The target is a thioesterase domain-containing protein from Hyphomicrobiales, possibly just one domain of it. Its site is a patch of helices and loops, approached here by an antibody Fv.

Target sequence: MGLLAGAALVLPSLPAEAKTQQAAMPPNATSPHQADVYLLRGFADIFSTGIDEIGAELQAAGVNAHVQGHAAWRLVLNRIVADQQKNGHLPVVLIGHSLGANAAIYIAEELERRGIAVDYMATFAATGPDPLPGNVRRVVNFYFKQHGWGLPLVPGPRFHGHLENRDFSNAKDVGHFNIEKQRPLQAEVVRDVLAVVNAD

Starting antibody: VH: EVQLVQSGAEVKKPGESLKISCKGSGYSSIDSVIGWVRQMPGKGLEWMGIISVYLGLSRYSPSFQGQVTISADKSITTAYLQWSSLKASDTAMYYCARLEIIGKGALYDLWGQGTLVTVSS VL: DIVMTQTPLSSPVTLGQPASISCRSSQSLDLRPGHNQLSWLQQRPGQPPRLLIYEASIRFSGVPDRFSGSGAGTDFTLKISRVEAEDVGVYYCMQTRQLPFTFGGGTKVEIK

Predicted complex (target, then binder):
Amino acid sequence: MGLLAGAALVLPSLPAEAKTQQAAMPPNATSPHQADVYLLRGFADIFSTGIDEIGAELQAAGVNAHVQGHAAWRLVLNRIVADQQKNGHLPVVLIGHSLGANAAIYIAEELERRGIAVDYMATFAATGPDPLPGNVRRVVNFYFKQHGWGLPLVPGPRFHGHLENRDFSNAKDVGHFNIEKQRPLQAEVVRDVLAVVNAD
Amino acid sequence: EVQLVQSGAEVKKPGESLKISCKGSGYSSIDSVIGWVRQMPGKGLEWMGIISVYLGLSRYSPSFQGQVTISADKSITTAYLQWSSLKASDTAMYYCARLEIIGKGALYDLWGQGTLVTVSS
Amino acid sequence: DIVMTQTPLSSPVTLGQPASISCRSSQSLDLRPGHNQLSWLQQRPGQPPRLLIYEASIRFSGVPDRFSGSGAGTDFTLKISRVEAEDVGVYYCMQTRQLPFTFGGGTKVEIK
């Protein structure tokens, strides 16, 4: 009785658990919703460090976000499917740059075949995007109309979600390898992900 | 015109240092990602590494890690390949190539003319 | 590292006859079905390499239609339907599936 009440809060526990006290960690910063949030790097990983920055901002905000290389997209797919089977209908968020943007759509296509929705997608400079599958509810795409290093997304025949294509051809000092490093775009994506993950 | 122009041929002795260049023109340094490729006399092509000229970030083939330095100067859209101490086995033609990411993959669509490096005692 | 094996080493051909070059990778080059990360390059005598084919089968701009690429997974082929004098040189396959990028050993096409 009194033990639990008295221990609340600043406690020692315990460590494991507490590693909590050890200093005792405050309550888990993740919201009561769990989500499948994956971010996909493009070519060579090192040219997509803006993806890692978005991932870190999401982690700092309590989202369990995972950053992977684009070539591992089948691994990401399998993890999402397993997690959805175990934990039911969780929000699914996919974010990608360059080849990683293409791979986000590959994952969405395969999730469609399994009846799993993608609640939010953000793509930076997709270079060879497939038409959007029907399970993508909302996507924002940052691209370049005037060169082929970032293409507009197009709806597929089953797509009925919301698509926003944002053209950066006239943005000074913005190109394929730094578009995902633009702080205002990163902030917009982080805000949108938080809205999706925290929606009740 | 979009092109890559490499520095001229070099004749060096073992133990000397060398820095060769690859200058891009007709396109922005923001999108300049340059790979270096070695071709030893009578041999095939070997990928050495790659650099984003704008970001200054690079990756090396394991075979060349620690053997050469790849660097860049974004103000002049130029990548460099550098040896601190040349060996006779460094005698080769060295090409630079610009990476493009189009469609669903990466490719080298634009190649420099090559720089012949001869290292002889 | 992905090892690329080319055959034959040398392909002497009569003018106007076809040539066929094989490339095999030690791992699948497939990002997904139909999207293979393989390029074919041509190096004419005394010249730098030039891109012929990317994604295993897509001809690069300005490349004559006598060049065609095929294959998937680990096995790829470059064909020249009718060899011309200007086709003399060394042909390389190159994988761009992962770093480090790797080349095949080359196939010399020459007129006999």
């Amino acid at each position: 009785m009194g033990l639990l009440a008295g221990a609340a809060l600043v406690l020692p526990s315990l460590p494991a658990e507490a590693k909590t006290q050890q200093a005792a960690m405050p309550p888990n910063a993740t919201s009561p919703h769990q989500a499948d949030v994956y971010l996909l790097r493009g070519f060579a990983d090192i040219f997509s460090t803006g993806i890692d920055e978005i991932g870190a901002e999401l982690q700092a905000a309590g989202v369990n976000a995972h950053v992977q290389g684009h070539a591992a997209w089948r691994l990401v797919l399998n993890r999402i499917v397993a997690d959805q089977q175990k934990n039911g209908h969780l929000p699914v968020v996919l974010i990608g740059h360059s080849l990683g943007a293409n791979a986000a759509i590959y994952i969405a296509e395969e999730l469609e075949r399994r009846g799993i929705a993608v609640d939010y997608m953000a793509t930076f400079a997709a270079t060879g995007p497939d038409p959007l599958p029907g399970n993508v509810r909302r996507v924002v795409n940052f691209y370049f109309k005037q060169h082929g290093w970032g293409l507009p997304l197009v709806p597929g025949p089953r797509f009925h979600g919301h698509l926003e294509n944002r053209d950066f051809s006239n943005a000074k000092d913005v190109g394929h390898f730094n578009i995902e490093k633009q702080r205002p775009l990163q902030a917009e994506v982080v805000r949108d992900v938080l809205a999706v993950v925290n929606a009740d | 015109e979009v092109q890559l122009v490499q520095s001229g041929a070099e004749v060096k002795k073992p133990g000397e240092s060398l820095k060769i260049s690859c200058k891009g023109s007709g396109y922005s340094s923001i999108d300049s990602v340059i790979g270096w490729v070695r071709q030893m006399p009578g041999k095939g092509l070997e990928w050495m590494g790659i650099i984003s000229v704008y970001l200054g970030l690079s990756r090396y083939s394991p075979s060349f890690q620690g053997q050469v330095t790849i660097s860049a100067d974004k103000s002049i859209t130029t990548a460099y390949l550098q040896w601190s101490s040349l060996k006779a086995s460094d005698t080769a033609m060295y090409y630079c190539a610009r990476l493009e990411i189009i469609g669903k993959g990466a490719l080298y669509d634009l190649w420099g003319q090559g720089t012949l490096v001869t290292v002889s005692s | 590292d992905i090892v690329m094996t080319q055959t034959p080493l040398s392909s002497p051909v009569t003018l106007g006859q076809p040539a066929s070059i094989s490339c095999r990778s030690s791992q699948s080059l497939d990002l997904r079905p139909g999207h293979n990360q393989l390029s074919w390059l041509q190096q004419r005598p005394g010249q730098p390499p030039r891109l012929l084919i990317y994604e295993a089968s897509i001809r690069f701009s300005g490349v004559p239609d006598r060049f065609s690429g095929s294959g998937a997974g680990t096995d790829f082929t470059l064909k020249i339907s009718r060899v011309e004098a200007e086709d003399v040189g060394v042909y390389y396959c190159m994988q761009t599936r992962q770093l480090p990028f790797t080349f095949g050993g080359g196939t010399k096409v020459e007129i006999k």

The site's helices contribute W73, R74, L99, N102, A103, Y106 and K181, while its loop residues include F43, I46, F47, H70, A71, T127, G128, W149 and D173 through N178. Antibody residues are always marked heavy or light, and unmarked residues are the target's. Numbering runs sequentially along each chain.

All structures and outcomes here are computed rather than measured, so real binding may differ. Each mutant is built on and compared with the incumbent, the best design so far.

What follows from heavy D31->T together with light R32->H?

Prediction: The mutant is level with the start, which remains the incumbent. Heavy T31 loses the aspartate's hydrogen bond to the H176 backbone. Light H32 still touches Y106 but gives up W73 and the salt bridges to E109, E110 and D130. Relief of repulsion from R113, or new contacts such as heavy Y54 with N178, may offset these losses.

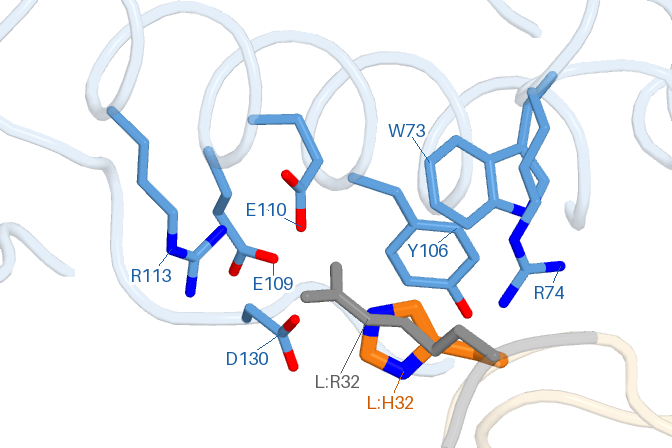
Light R32->H near target W73, Y106, E109, E110, R113 and D130, with the old side chain gray, the new one orange and target residues blue. In every panel, a dashed line is a polar contact in that particular model; the description keeps to bonds found in a majority of the models.

How does light R32->F fare?

Prediction: It is computed to be favorable and becomes the incumbent. In CDR-L1, the phenylalanine keeps the arginine's packing against W73 and Y106 and also reaches target L99, N102 and A103. Next door, light P33 settles against W73 and Y106. This largely nonpolar helical patch appears to reward a hydrophobic ring more than it did the arginine and its salt bridges.

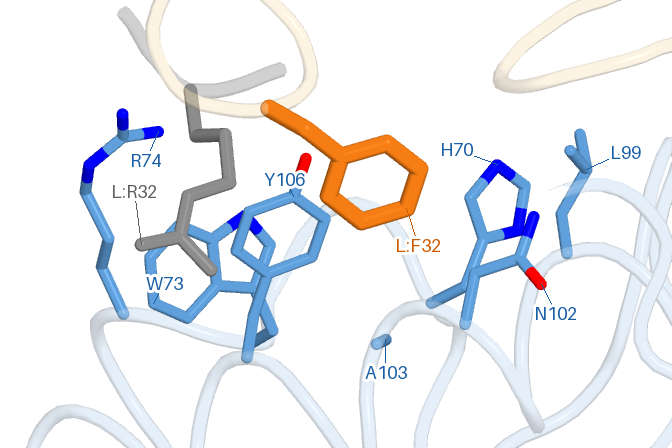
Light R32->F among target W73, L99, N102, A103 and Y106.

What does heavy L57->Y do in CDR-H2?

Prediction: There is no appreciable change, and the leucine stays. Both side chains rest against I46, so the ring and hydroxyl find no additional partner.

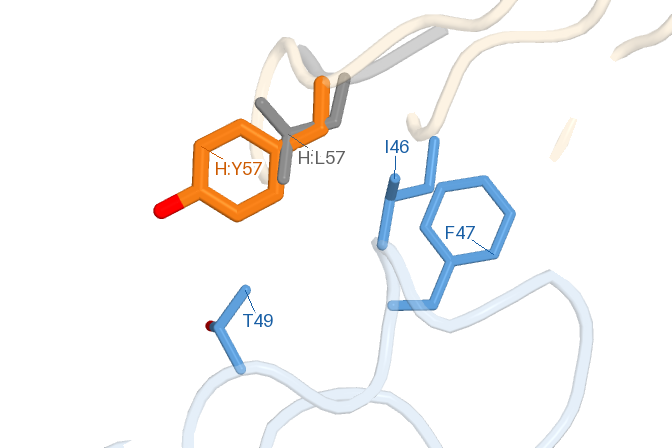
Heavy L57->Y beside target I46, F47 and T49.

What happens when heavy S52->A, heavy Y54->L and light F32->N are combined?

Prediction: The modelled interface deteriorates sharply, and the incumbent stands. Heavy A52 keeps the contact with F47, while heavy L54 touches N178 without the tyrosine's hydrogen bond. Light N32 retains only Y106 from the patch the phenylalanine covered. Replacing that ring with a small polar amide is a plausible cause, although the heavy mutations may share the blame.

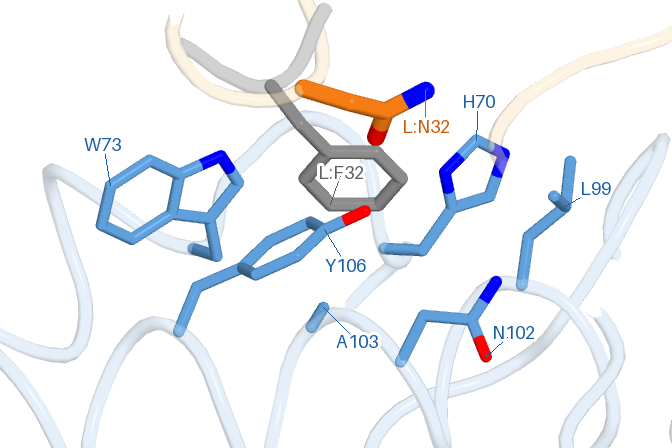
Light F32->N facing target W73, L99, N102, A103 and Y106.

How does the design respond to light T96->V?

Prediction: The mutation is neutral by the score and is not kept. Neither threonine nor the similarly shaped valine makes a lasting target contact from this CDR-L3 position.

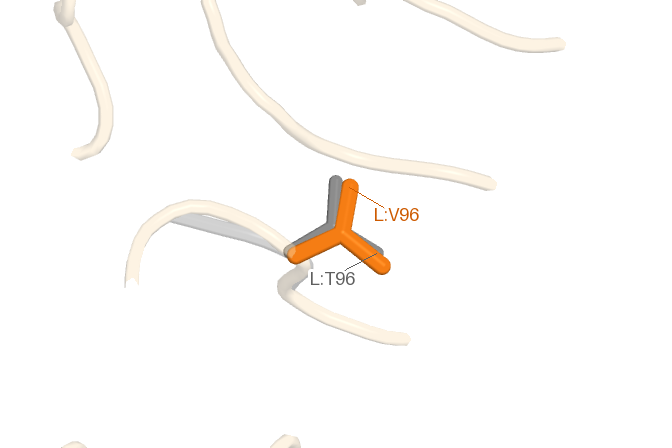
Light T96->V, with no target residue near enough to draw.

What comes of heavy D31->F, heavy G103->L and heavy K104->L?

Prediction: This is a predicted loss, and none is carried forward. In CDR-H1, heavy F31 trades G175 and the H176 backbone hydrogen bond for packing against Q146, H147 and W149, while heavy I30 leaves D173, V174 and G175. In CDR-H3, heavy L103 keeps its backbone bonds to N102 and T127 but loses the one to G128. Heavy L104 still touches G128, without the lysine's hydrogen bond there, its Y106 contact or its salt bridge to D130. Nonpolar side chains cannot replace such polar links, and either loop could account for the loss.

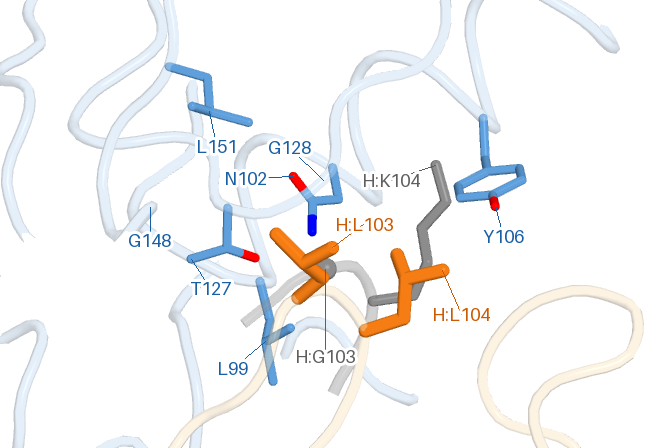
Heavy G103->L and heavy K104->L near target N102, Y106, T127 and G128.

And what of heavy G103->L alone?

Prediction: It ties with the incumbent, so glycine remains. The backbone hydrogen bonds to N102, T127 and G128 all survive, though heavy K104 no longer leans on Y106. This position seems to work through its main chain, which suggests that the previous loss involved heavy D31->F, heavy K104->L or the combination.

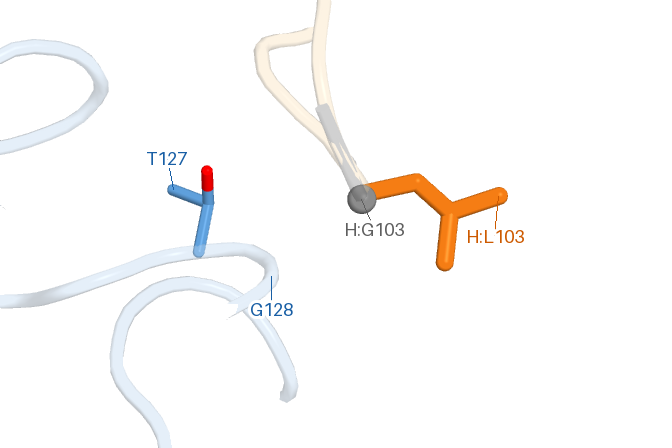
Heavy G103->L next to target T127 and G128.

What is the effect of heavy L55->F with light L31->T and light P33->W?

Prediction: The mutant is far less likely to bind, by the model, and is set aside. Light L31 lay against H70 and A71 and bonded to W73 through its backbone, whereas threonine holds no stable contact. Light W33 gains a hydrogen bond to Y106 but loses the proline's contact with W73, and the light D30 salt bridge to R74 disappears. Heavy F55 keeps K181 and swaps F47 for N178. A disturbed CDR-L1 is a reasonable inference, but no mutation is isolated.

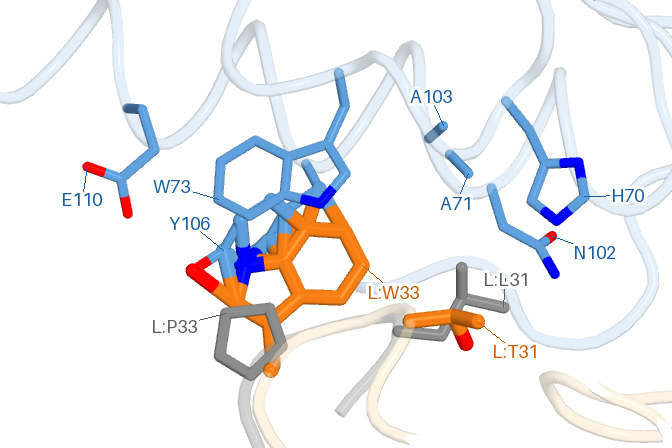
Light P33->W and light L31->T with target H70, A71, W73 and Y106.

Where do heavy I30->L, heavy S58->G and light D30->L leave the design?

Prediction: The modelled interface is about as good as before, and the incumbent is retained. Heavy L30 keeps D173 but lets go of V174 and G175, and heavy position 58 only grazes the target with either residue. Light L30 cannot form the salt bridge to R74. The contacts do not explain why these losses cost so little.

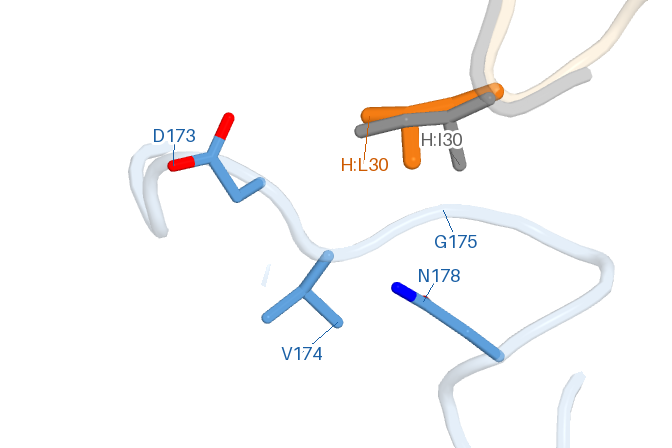
Heavy I30->L alongside target D173, V174, G175 and N178.

How do heavy L57->M and heavy L99->N perform together?

Prediction: The pair is computed to be neutral and is not adopted. Heavy M57 adds F47 to the leucine's contact with I46. Heavy N99 meets F43 as the leucine did, so a polar side chain appears tolerable there, at least in this pairing.

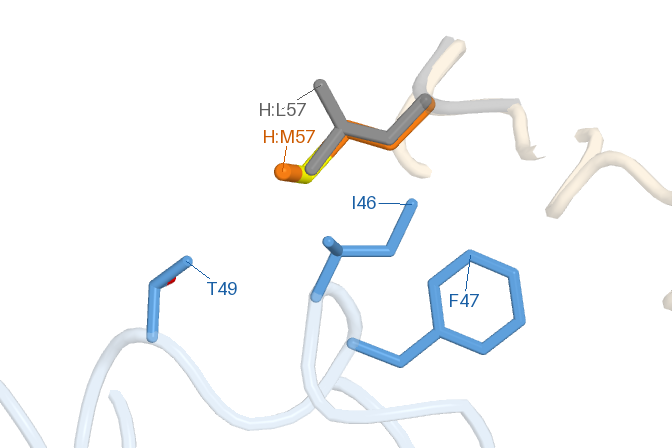
Heavy L57->M near target I46, F47 and T49.

What results from heavy L55->Y?

Prediction: Neither gain nor loss is expected, and leucine is kept. Tyrosine holds on to K181 and exchanges F47 for N178, while heavy I50 picks up F47. Phenylalanine made the same exchange earlier, which hints that the large loss in that mutant came from its light mutations.

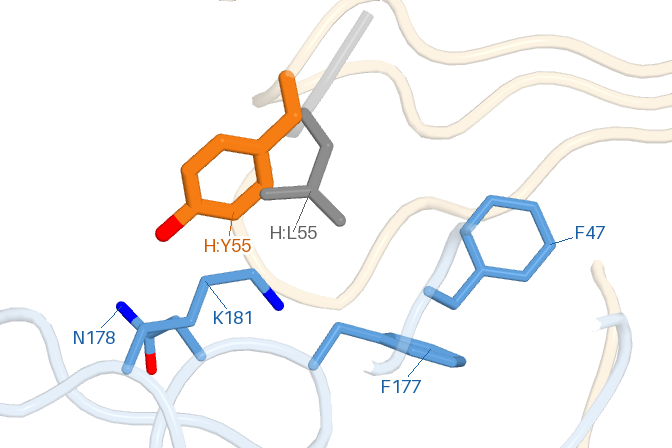
Heavy L55->Y among target F47, F177, N178 and K181.

What about heavy S52->V, light D30->Q and light R97->M?

Prediction: The mutant is equivalent by the score, leaving the incumbent in place. Heavy V52 adds F177 to the serine's contact with F47, but heavy V33 loses F47 and heavy L55 shifts from F47 and K181 to F177. Light M97 drops a marginal contact with A71. Light Q30 gives up the R74 salt bridge, which again looks dispensable.

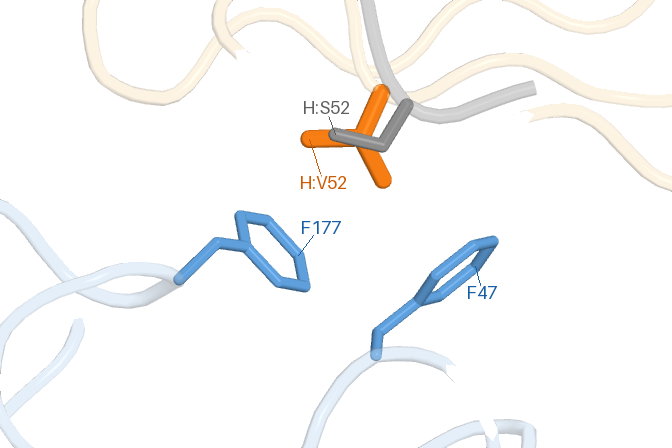
Heavy S52->V beside target F47 and F177.

How does heavy L57->V compare?

Prediction: It is about as likely to bind, by the model, and is not carried forward. The shorter valine still reaches I46. Together with tyrosine and methionine, it suggests that this contact accepts nonpolar surfaces of many shapes.

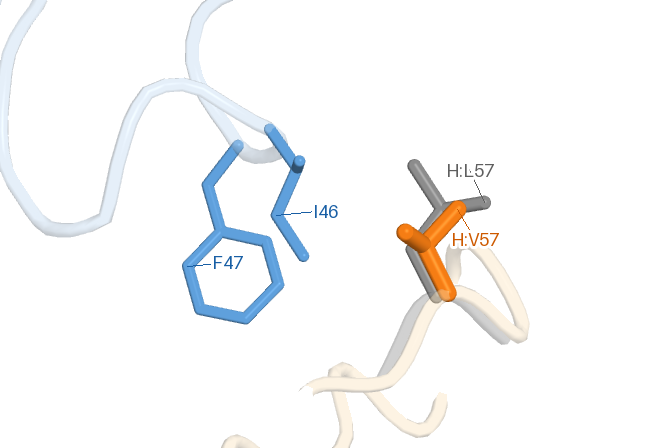
Heavy L57->V with target I46 and F47.

What happens with heavy E100->I and light D30->E?

Prediction: The pair brings a predicted gain and forms the new incumbent. Heavy I100 gives up the glutamate's hydrogen bond to W149 but still lies against it, and heavy I101 gains contact with H176. Light E30 preserves the salt bridge to R74 with a longer side chain. A hydrocarbon may suit the tryptophan better than a carboxylate, which is costly to strip of water, but either mutation could be responsible.

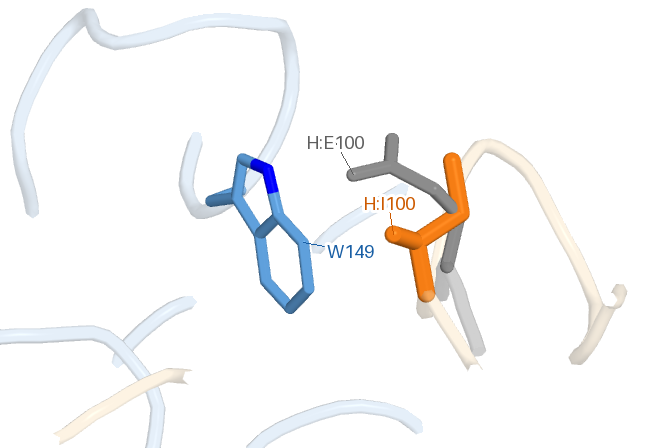
Heavy E100->I next to target W149.

What follows from heavy S52->N, heavy I102->R and heavy K104->N?

Prediction: The modelled interface improves, and all three pass into the incumbent. Heavy N52 keeps F47, and heavy position 102 goes from glancing contacts to no persistent one. Heavy N104 abandons the lysine's links to G128 and D130, keeps a hydrogen bond to Y106 and adds one to N102. Elsewhere, light H35 bonds to Y106 and heavy D31 to the F177 backbone. A short amide may fit this hydrogen-bond network well, though the credit cannot be divided among the mutations.

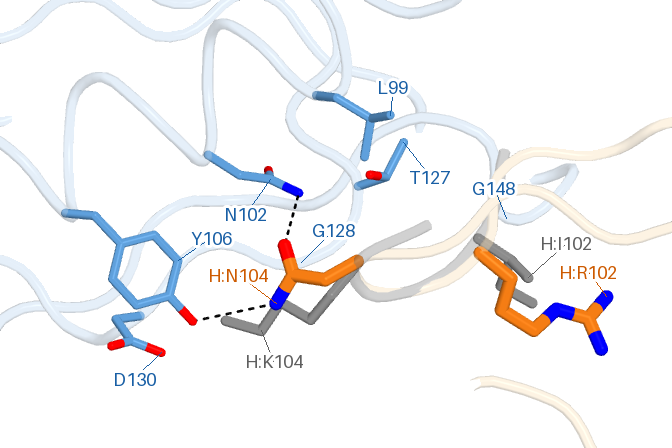
Heavy K104->N and heavy I102->R near target N102, Y106, T127, G128 and D130.

How do heavy L55->I, light E30->S and light L31->R fare?

Prediction: The mutant is inferior by the score and is not kept. Heavy I55 loses F47 and only brushes K181, and light S30 loses the salt bridge to R74. Light R31 preserves the leucine's contacts and adds a hydrogen bond to H70. Poorer heavy-chain packing, or a more positive CDR-L1 near R74, might outweigh that bond.

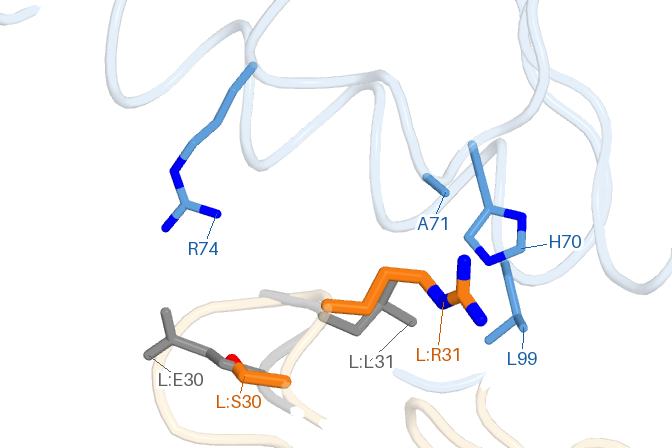
Light L31->R and light E30->S facing target H70, A71 and R74.

The best design overall carries heavy S52->N, heavy E100->I, heavy I102->R, heavy K104->N, light D30->E and light R32->F. It is far superior to the start by the score, and its interface is predicted with confidence.

Final antibody: VH: EVQLVQSGAEVKKPGESLKISCKGSGYSSIDSVIGWVRQMPGKGLEWMGIINVYLGLSRYSPSFQGQVTISADKSITTAYLQWSSLKASDTAMYYCARLIIRGNGALYDLWGQGTLVTVSS VL: DIVMTQTPLSSPVTLGQPASISCRSSQSLELFPGHNQLSWLQQRPGQPPRLLIYEASIRFSGVPDRFSGSGAGTDFTLKISRVEAEDVGVYYCMQTRQLPFTFGGGTKVEIK

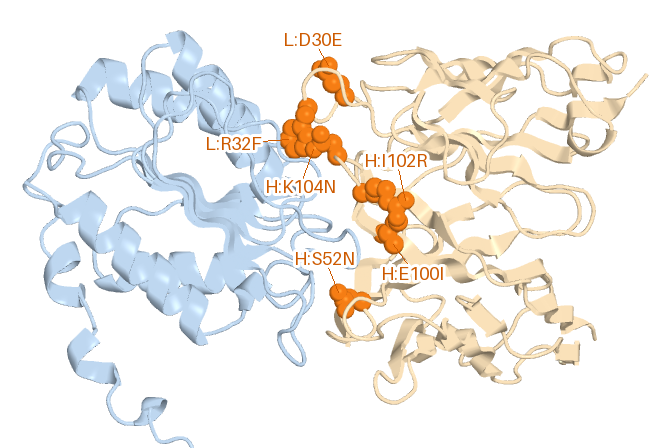
The whole final complex, with the target pale blue, the antibody pale orange and side chains that differ from the start as orange spheres.

Most clearly, the predictions favor a hydrophobic ring at light position 32, set against W73, N102, A103 and Y106 and flanked by light L31 and light P33. In CDR-H3, the favored design places heavy I101 against target F43, L99, T127 and W149, and bonds the backbone of heavy position 103 to N102, T127 and G128. A nonpolar side chain at heavy position 100 and a short amide at heavy position 104 are favored too, though only as parts of combinations. Heavy D31 supplies hydrogen bonds to the backbone of H176 and F177, while CDR-H2 covers I46 and F47.

There is latitude at heavy positions 57 and 103, and apparently at light position 30. With the caution due to grouped mutations, the predictions argue against small polar residues at light positions 31 and 32, a bulky replacement for light P33, extra positive charge near R74, and hydrophobic side chains at heavy positions 31 and 104 together.